Biochemist: The target is a DUF2203 family protein from the Nitrospinae/Tectomicrobia group: MSKKYFTVEEANRLLPEIIPILRRLMRLHRSISTIAPREVKRLARSRAQNGGSAQGNRYLHDYRQFRSWLLRLQEMGVLLKDVEQGLIDFPHLREGREVYLCWQLGEKGITYWHEIHAGYAGRQPL

The starting nanobody is: QVQLQESGGGLEQAGDSLRLSCAASGLNFIFDVSGWFRQAPGKEREFVAYINPVLETTYYTNSVKGRFTISRDNAKNTVYLQMNSLKPEDTAVYYCARTRRLSSSSSEGYFTYWGQGTQVTVSS

Predicted structure:
């Protein structure tokens, strides 16, 4: 997969498309997370071929949709970092080296960056 | 709550192979991202590998590519690290980690659950 680096302007231009995808991912993740423990064990043994319960069927359906939307983000070159907090990173070149532009759902635009290994906790203003 | 337990560490000679296991108990989702990290004496803990079951992808730090393989057995709720062609620089305490954030990240800050670690020692 070719590495794409975003400018701040390019990343900001993608946010309107990313926001609805991210909201879908967050909703699907919450739905997936509500399954009863016994259904998770049942699905693990059956290799996801268990159509015998409504909860199991919903879980498999939501998982497939979640994967589809996550692949769309990946195709755009956007990195999902925390689905619960709505956190994403964009690969970016800063002074000739690779860093991440960091954006969390609810922020107006891209105003932070961090070193690749620092994560959200190490974010700095642009 | 997920509880993780590593096993399979030990003393090996350079060029040998070793397989680490990480058994998980408690409430588990078959779609959690699993990873291995390691910490050599006097160094910071570093990323080794992760497996993302949602994307069906694996990722490795450069120093282990081609030698180490991460895999998962959902029925046993266990993650493995097969370590081939061991080198003295692979000597470390190996930690398994897991997250429900479904993150594709080598940063340890994105992993929620951690094991206690298992020692791997590789002599020349």
């Amino acid at each position: 997969m070719s590495k794409k680096y975003f400018t701040v302007e390019e990343a900001n231009r993608l946010l309107p498309e990313i926001i609805p995808i991210l909201r879908r991912l967050m909703r699907l993740h919450r739905s997936i997370s509500t399954i009863a423990p016994r259904e998770v064990k049942r699905l693990a043994r059956s290799r996801a071929q268990n159509g015998g319960s409504a909860q199991g069927n919903r879980y498999l359906h939501d998982y497939r949709q979640f994967r589809s939307w996550l692949l769309r983000l990946q195709e755009m070159g956007v990195l999902l970092k925390d689905v619960e907090q709505g956190l994403i990173d964009f690969p970016h070149l800063r002074e000739g080296r690779e860093v991440y532009l960091c954006w969390q759902l609810g922020e107006k635009g891209i105003t932070y960056w961090h070193e690749i290994h620092a994560g959200y906790a190490g974010r700095q203003p642009l | 709550q997920v509880q993780l337990q590593e096993s399979g560490g030990g003393l090996e000679q350079a060029g040998d192979s070793l397989r680490l296991s990480c058994a998980a108990s408690g409430l588990n989702f078959i779609f959690d991202v699993s990873g291995w990290f390691r910490q050599a004496p006097g160094k910071e803990r570093e990323f080794v590998a992760y497996i993302n079951p949602v994307l069906e992808t694996t990722y490795y730090t450069n120093s282990v590519k081609g030698r180490f393989t991460i895999s998962r057995d959902n029925a046993k709720n266990t993650v493995y690290l097969q370590m081939n062609s061991l080198k003295p620089e692979d000597t470390a305490v190996y930690y398994c980690a897991r997250t429900r954030r479904l993150s594709s990240s080598s940063s340890e800050g994105y992993f929620t659950y951690w094991g206690q670690g298992t020692q791997v020692t590789v002599s020349s």

Structural biologist: Every structure and binding outcome here comes from prediction, and none from measurement.

Biochemist: With each chain numbered sequentially, the first trial puts V54W in the binder's CDR2 and S107N in its CDR3. What happens?

Structural biologist: The pair is a large predicted loss. Binder V54 sits against target Y63, F66, R67 and L70, while S107 hydrogen-bonds to the backbone of target H117. The variant cannot be placed reliably. Tryptophan may be too bulky for that helical surface, but either swap could be responsible.

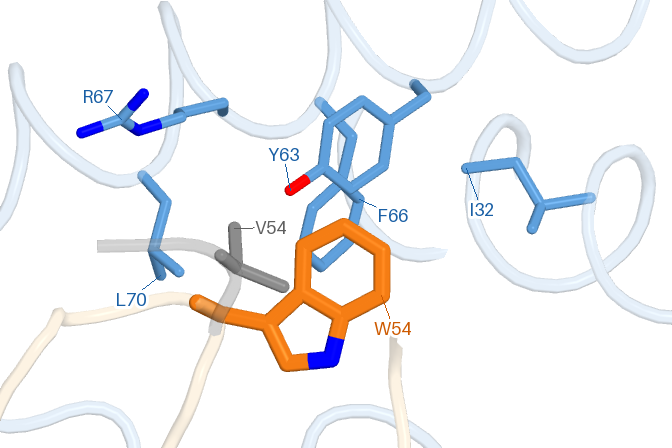
V54W near target Y63, F66, R67 and L70, with the old side chain gray, the new one orange and target residues blue. Here and below, any dashes link polar atoms that lie close in one sampled model; the text follows the consensus of the predictions, so the two can differ.

Biochemist: What about S103K with Y110R, both in CDR3?

Structural biologist: That is expected to be a much weaker binder. Both original residues lie against target K81, and Y110 also reaches target L87 and G119. No dependable pose emerges, possibly because the new positive charges are repelled by that lysine.

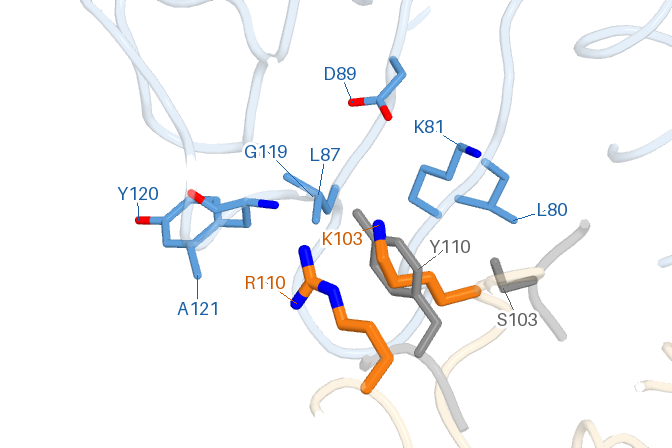
Y110R and S103K with target K81, L87, G119 and Y120.

Biochemist: And N28F in CDR1 with S105W in CDR3?

Structural biologist: The variant ranks far lower. Binder N28 only grazes target V40, as S105 does target K81. With aromatics there, the binding position becomes uncertain, which such light contacts do little to explain.

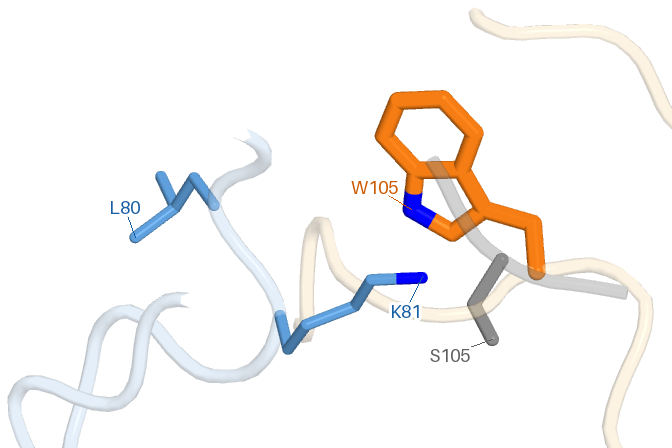
S105W laid onto the earlier pose, near target L80 and K81.

Biochemist: How does S107Y do alone?

Structural biologist: It is expected to help, and it enters the working design. The serine's hydrogen bond to the target H117 backbone gives way to a ring lying across target H117, A118 and G119. Covering more of that loop probably outweighs the lost bond.

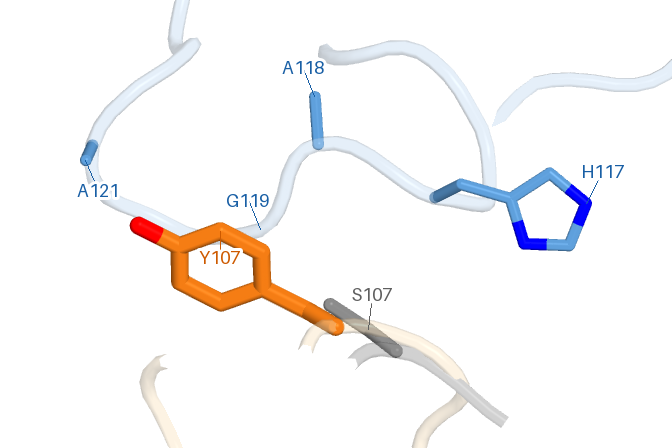
S107Y beside target H117, A118 and G119.

Biochemist: What does R100K do in CDR3?

Structural biologist: It is predicted to be very harmful. Binder R100 has a backbone hydrogen bond with target H29, and the lysine variant finds no convincing pose. Since both charge and backbone are preserved, the contacts leave this unexplained.

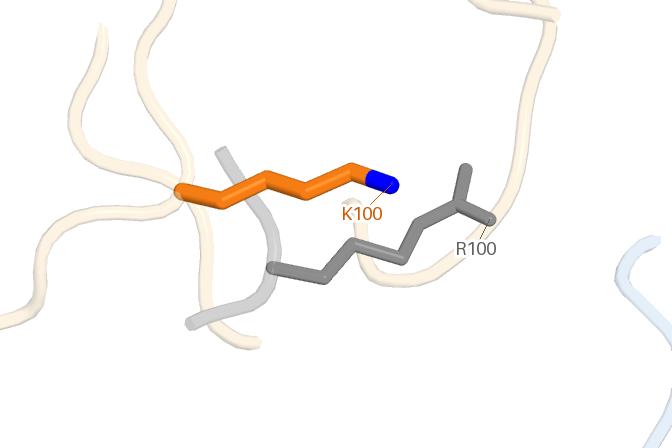
R100K, with no target residue close enough to draw.

Biochemist: And Y110E?

Structural biologist: This is a large predicted loss. The tyrosine rests on target K81, L87 and G119 and hydrogen-bonds to the backbone of target Y120. With glutamate, the complex is poorly defined, suggesting that this pose depends on the ring's packing.

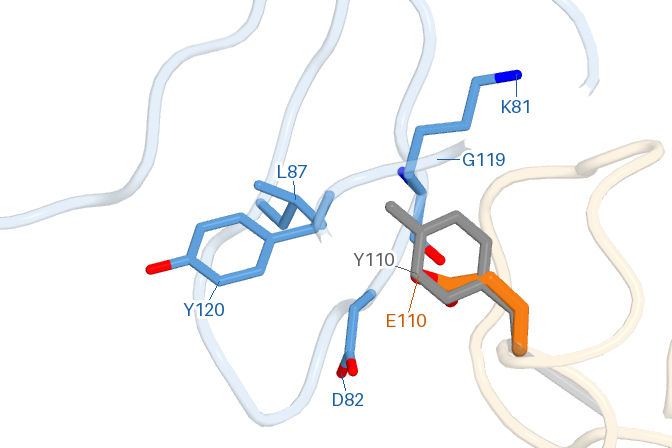
Y110E laid onto the earlier pose, with target K81, L87, G119 and Y120.

Biochemist: What about G109S next door?

Structural biologist: It is expected to hurt badly. Binder G109 has no consistent target contact, yet the serine variant lacks a reliable pose. Glycine may permit a bend that CDR3 needs in this arrangement, though the contacts cannot show that.

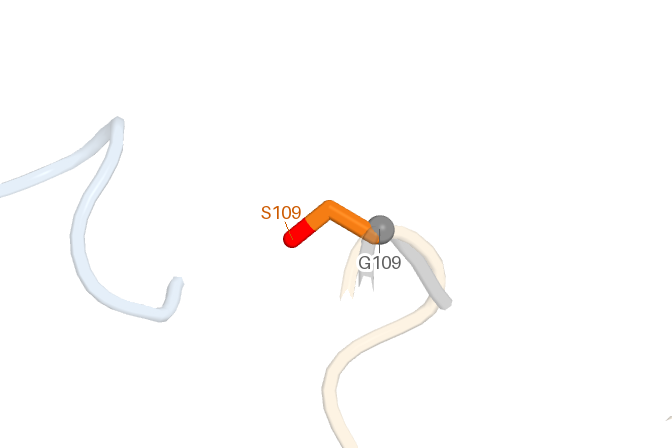
G109S laid onto the earlier pose, with no target residue near enough to draw.

Biochemist: Suppose P53L in CDR2 comes with R101L and S103I in CDR3.

Structural biologist: Together they rank far lower, with no trustworthy placement. Binder P53 brushes target Y63, R101 forms salt bridges with target D82 and E84, and S103 hydrogen-bonds to the target K81 backbone. Hydrocarbon side chains cannot replace those polar links, a plausible cost, but no swap is isolated.

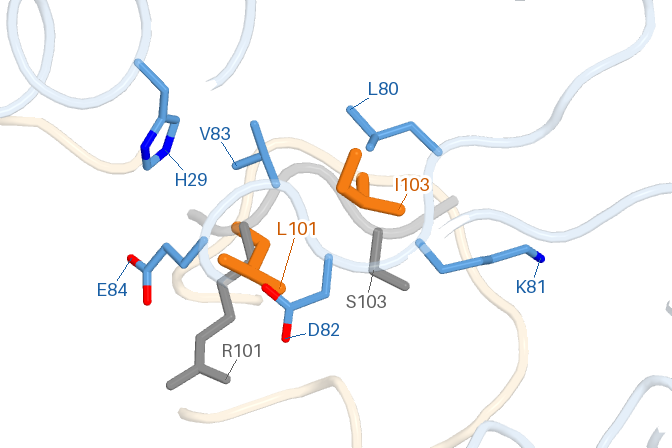
R101L and S103I laid onto the earlier pose, near target K81, D82 and E84.

Biochemist: How about V33P in CDR1 with R100K and R101S?

Structural biologist: This is expected to be a stronger binder, and all three swaps join the working design. The pose shifts. K100 forms a salt bridge with target E84, replacing the bond to H29. Position 101 gives up its bridges to target D82 and E84, and the serine hydrogen-bonds to the target strand's backbone at L80 and K81. P33, like the valine, makes no lasting contact.

Elsewhere, binder N28 and I30 gain hydrogen bonds to target S33 and Y63, and F31 reaches target F66, while L27 leaves target P37. R100K alone is a predicted loss, so its value seems to depend on its companions.

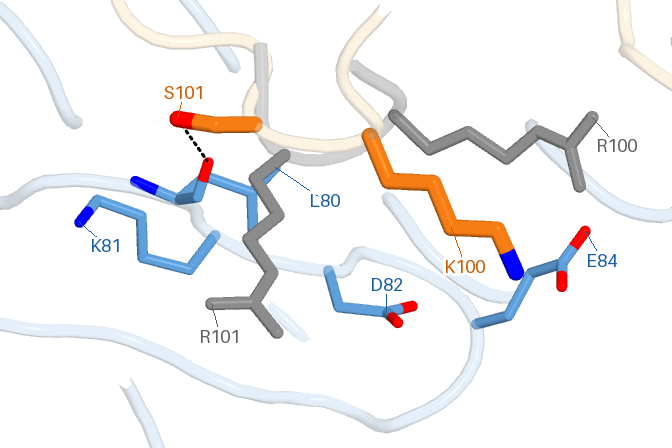
R101S and R100K with target L80, K81, D82 and E84, the old binder laid onto the new pose.

Biochemist: From there, what does S103G do?

Structural biologist: It ranks lower. Binder S103 now sits against target L79 and hydrogen-bonds to the L80 backbone, whereas glycine only skims them. Having a side chain here probably helps secure CDR3 to the strand.

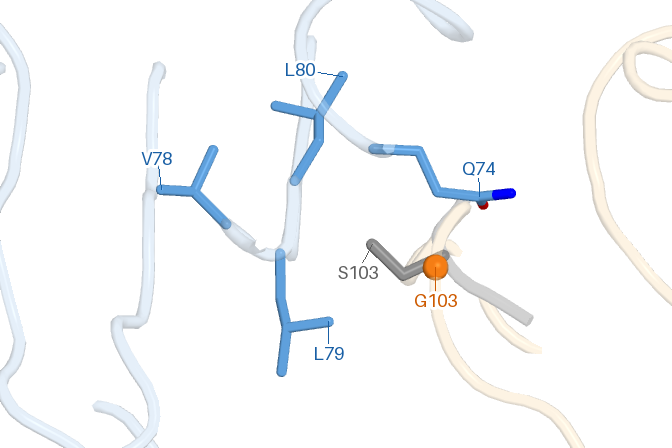
S103G near target Q74, L79 and L80.

Biochemist: And L55S in CDR2?

Structural biologist: The predicted loss is large. Leucine nestles against target L70 and L71, but serine scarcely reaches target R67, and hydrogen bonds to target S33 and Y63 disappear too. This helical patch appears to need a hydrophobic partner.

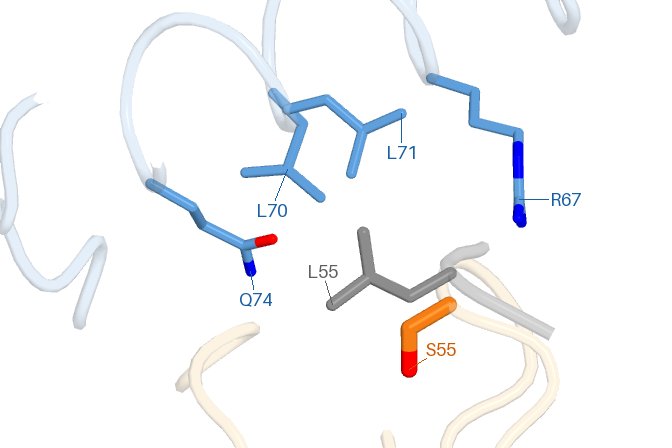
L55S with target R67, L70 and L71.

Biochemist: What comes of F29M in CDR1 with V54I?

Structural biologist: They are expected to hurt. Neither residue at binder position 29 holds a target contact in this pose. I54 keeps valine's contacts with target F66, R67 and L70 and adds Y63, but binder I30 loses its backbone hydrogen bond to Y63. The extra bulk may nudge CDR1, although F29M could also matter.

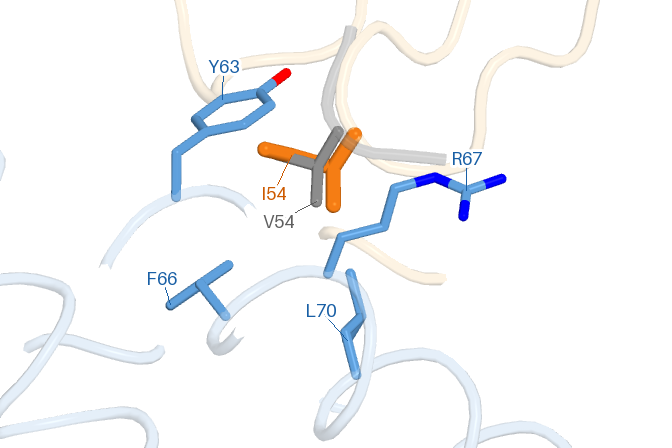
V54I among target Y63, F66, R67 and L70.

Biochemist: What about F31L in CDR1 with P53W?

Structural biologist: The pair is predicted to be harmless but no improvement, so the working design stands. L31 retains phenylalanine's contacts with target H29, I32 and F66 and adds Y63. W53 loses proline's backbone hydrogen bond to target Y63 and hardly meets it. Gains and losses may cancel.

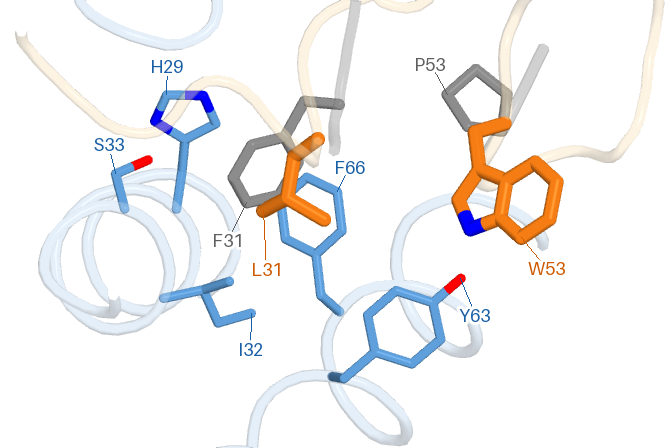
F31L and P53W with target H29, I32, Y63 and F66.

Biochemist: And G109S together with Y110E?

Structural biologist: That is a predicted gain, and both are carried forward. S109 rests against target H117, which glycine merely brushes. E110 trades tyrosine's contacts with target K81 and Y100 for a salt bridge to K81. Each swap alone ranks far lower before the pose shift, so the new geometry may be what accommodates them, though the pairing itself could contribute.

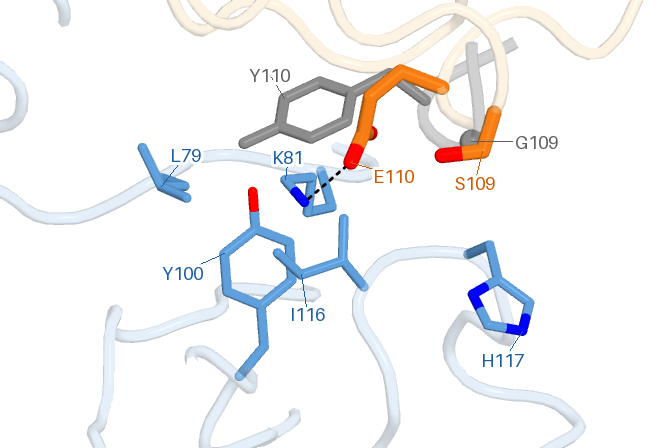
Y110E and G109S near target K81, Y100 and H117.

Biochemist: How does F31I fare with S103I?

Structural biologist: The variant ranks about level and is not kept. I31 touches the same target residues as phenylalanine. I103 extends beyond serine's L79 and L80 contacts to target L70, L73 and Q74, but the pose moves, and binder I30 and S101 lose backbone hydrogen bonds to target Y63 and K81. Those losses may offset the wider packing.

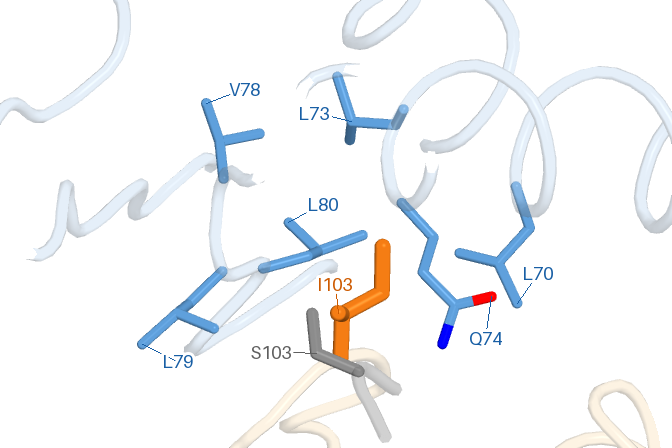
S103I with target L70, L73, Q74, L79 and L80.

Biochemist: What do S104D and S106T do in CDR3?

Structural biologist: They are predicted to be helpful and enter the working design. Neither position consistently touches the target before or after, although binder P53 regains a backbone hydrogen bond to target Y63. An effect on loop shape is possible, but direct contacts do not explain the result.

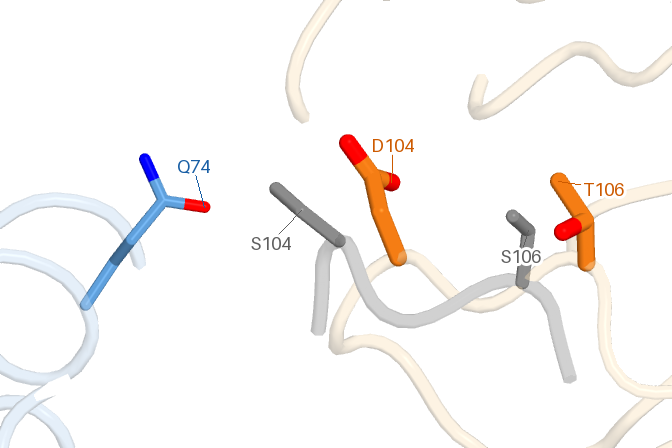
S104D and S106T, with target Q74.

Biochemist: And L102I with Y107F, in the same loop?

Structural biologist: That is expected to be a weaker binder. I102 preserves leucine's contacts with target F66, L70, L80 and V83. F107 keeps target I116 but loses H117, and binder L55 slips off target L71. Either the missing hydroxyl or isoleucine's different branching could be the cause.

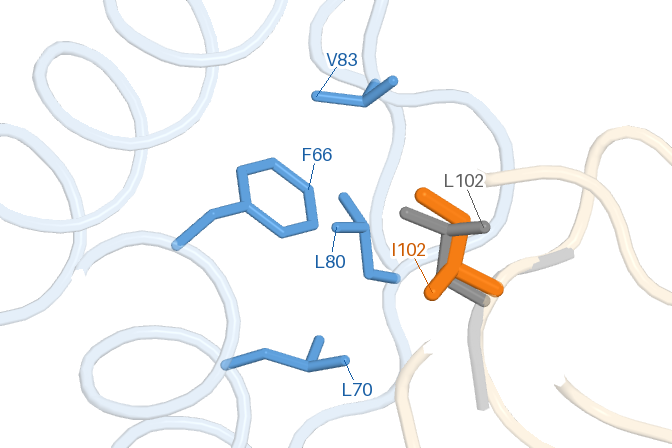
L102I among target F66, L70, L80 and V83.

Biochemist: What about the reversions S101R and S109G?

Structural biologist: They rank far lower. R101 now brings positive charge close to target K81 and lacks serine's backbone bond to it. G109 gives up the hydrogen bond and packing with target H117, and binder K100 loses its bridge to target E84. Repulsion and lost contacts may both contribute.

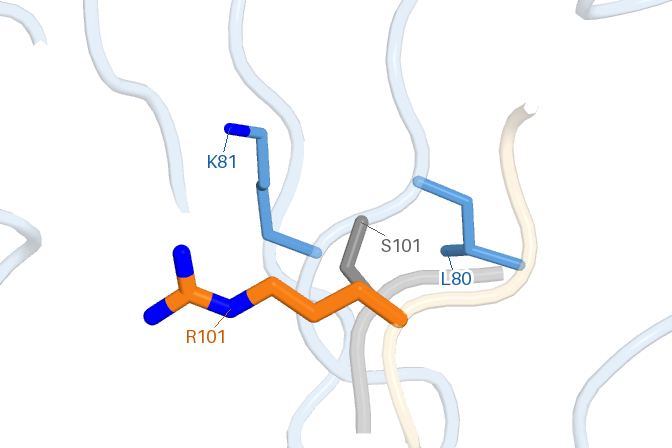
S101R beside target L80 and K81.

Biochemist: Which design is best overall?

Structural biologist: The one carrying V33P, R100K, R101S, S104D, S106T, S107Y, G109S and Y110E. It has a confidently modelled interface and is expected to be a much stronger binder than the start: QVQLQESGGGLEQAGDSLRLSCAASGLNFIFDPSGWFRQAPGKEREFVAYINPVLETTYYTNSVKGRFTISRDNAKNTVYLQMNSLKPEDTAVYYCARTKSLSDSTYESEFTYWGQGTQVTVSS

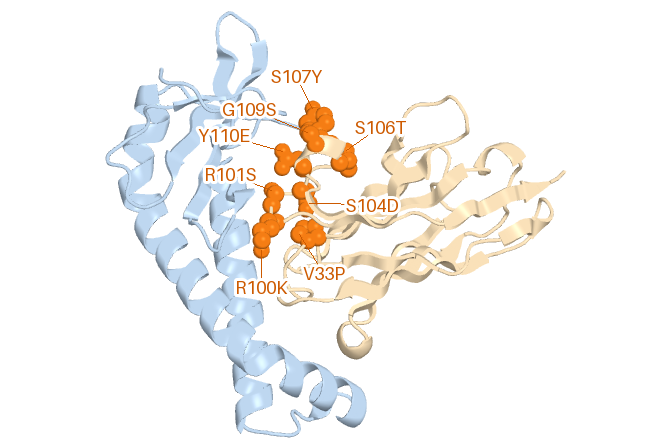
The whole final complex, with the target pale blue, the binder pale orange and side chains that differ from the start as orange spheres.

Biochemist: So what does this target want from a binder?

Structural biologist: The predictions favor hydrophobic side chains against its helices: binder I30 on target Y59 and Y63, F31 around target I32 and F66, V54 on target F66, R67 and L70, and L55 on target L70 and L71. Leucine and isoleucine appear tolerable at 31, each judged alongside another swap. Binder L102 spans helix and strand, flanked by small serines at 101 and 103 that hydrogen-bond to the target backbone at K81 and L80.

Around that core, they favor complementary charges, with binder K100, E110 and E56 facing target E84, K81 and R67 respectively, plus tyrosine at 107 and serine at 109 against the target's H117 loop.

They disfavor serine at 55 and glycine at 103 and, less certainly because the swaps come in pairs, extra bulk at 54 and positive charge beside target K81. These preferences belong to this pose, and the same swap can rank quite differently once its neighbors change.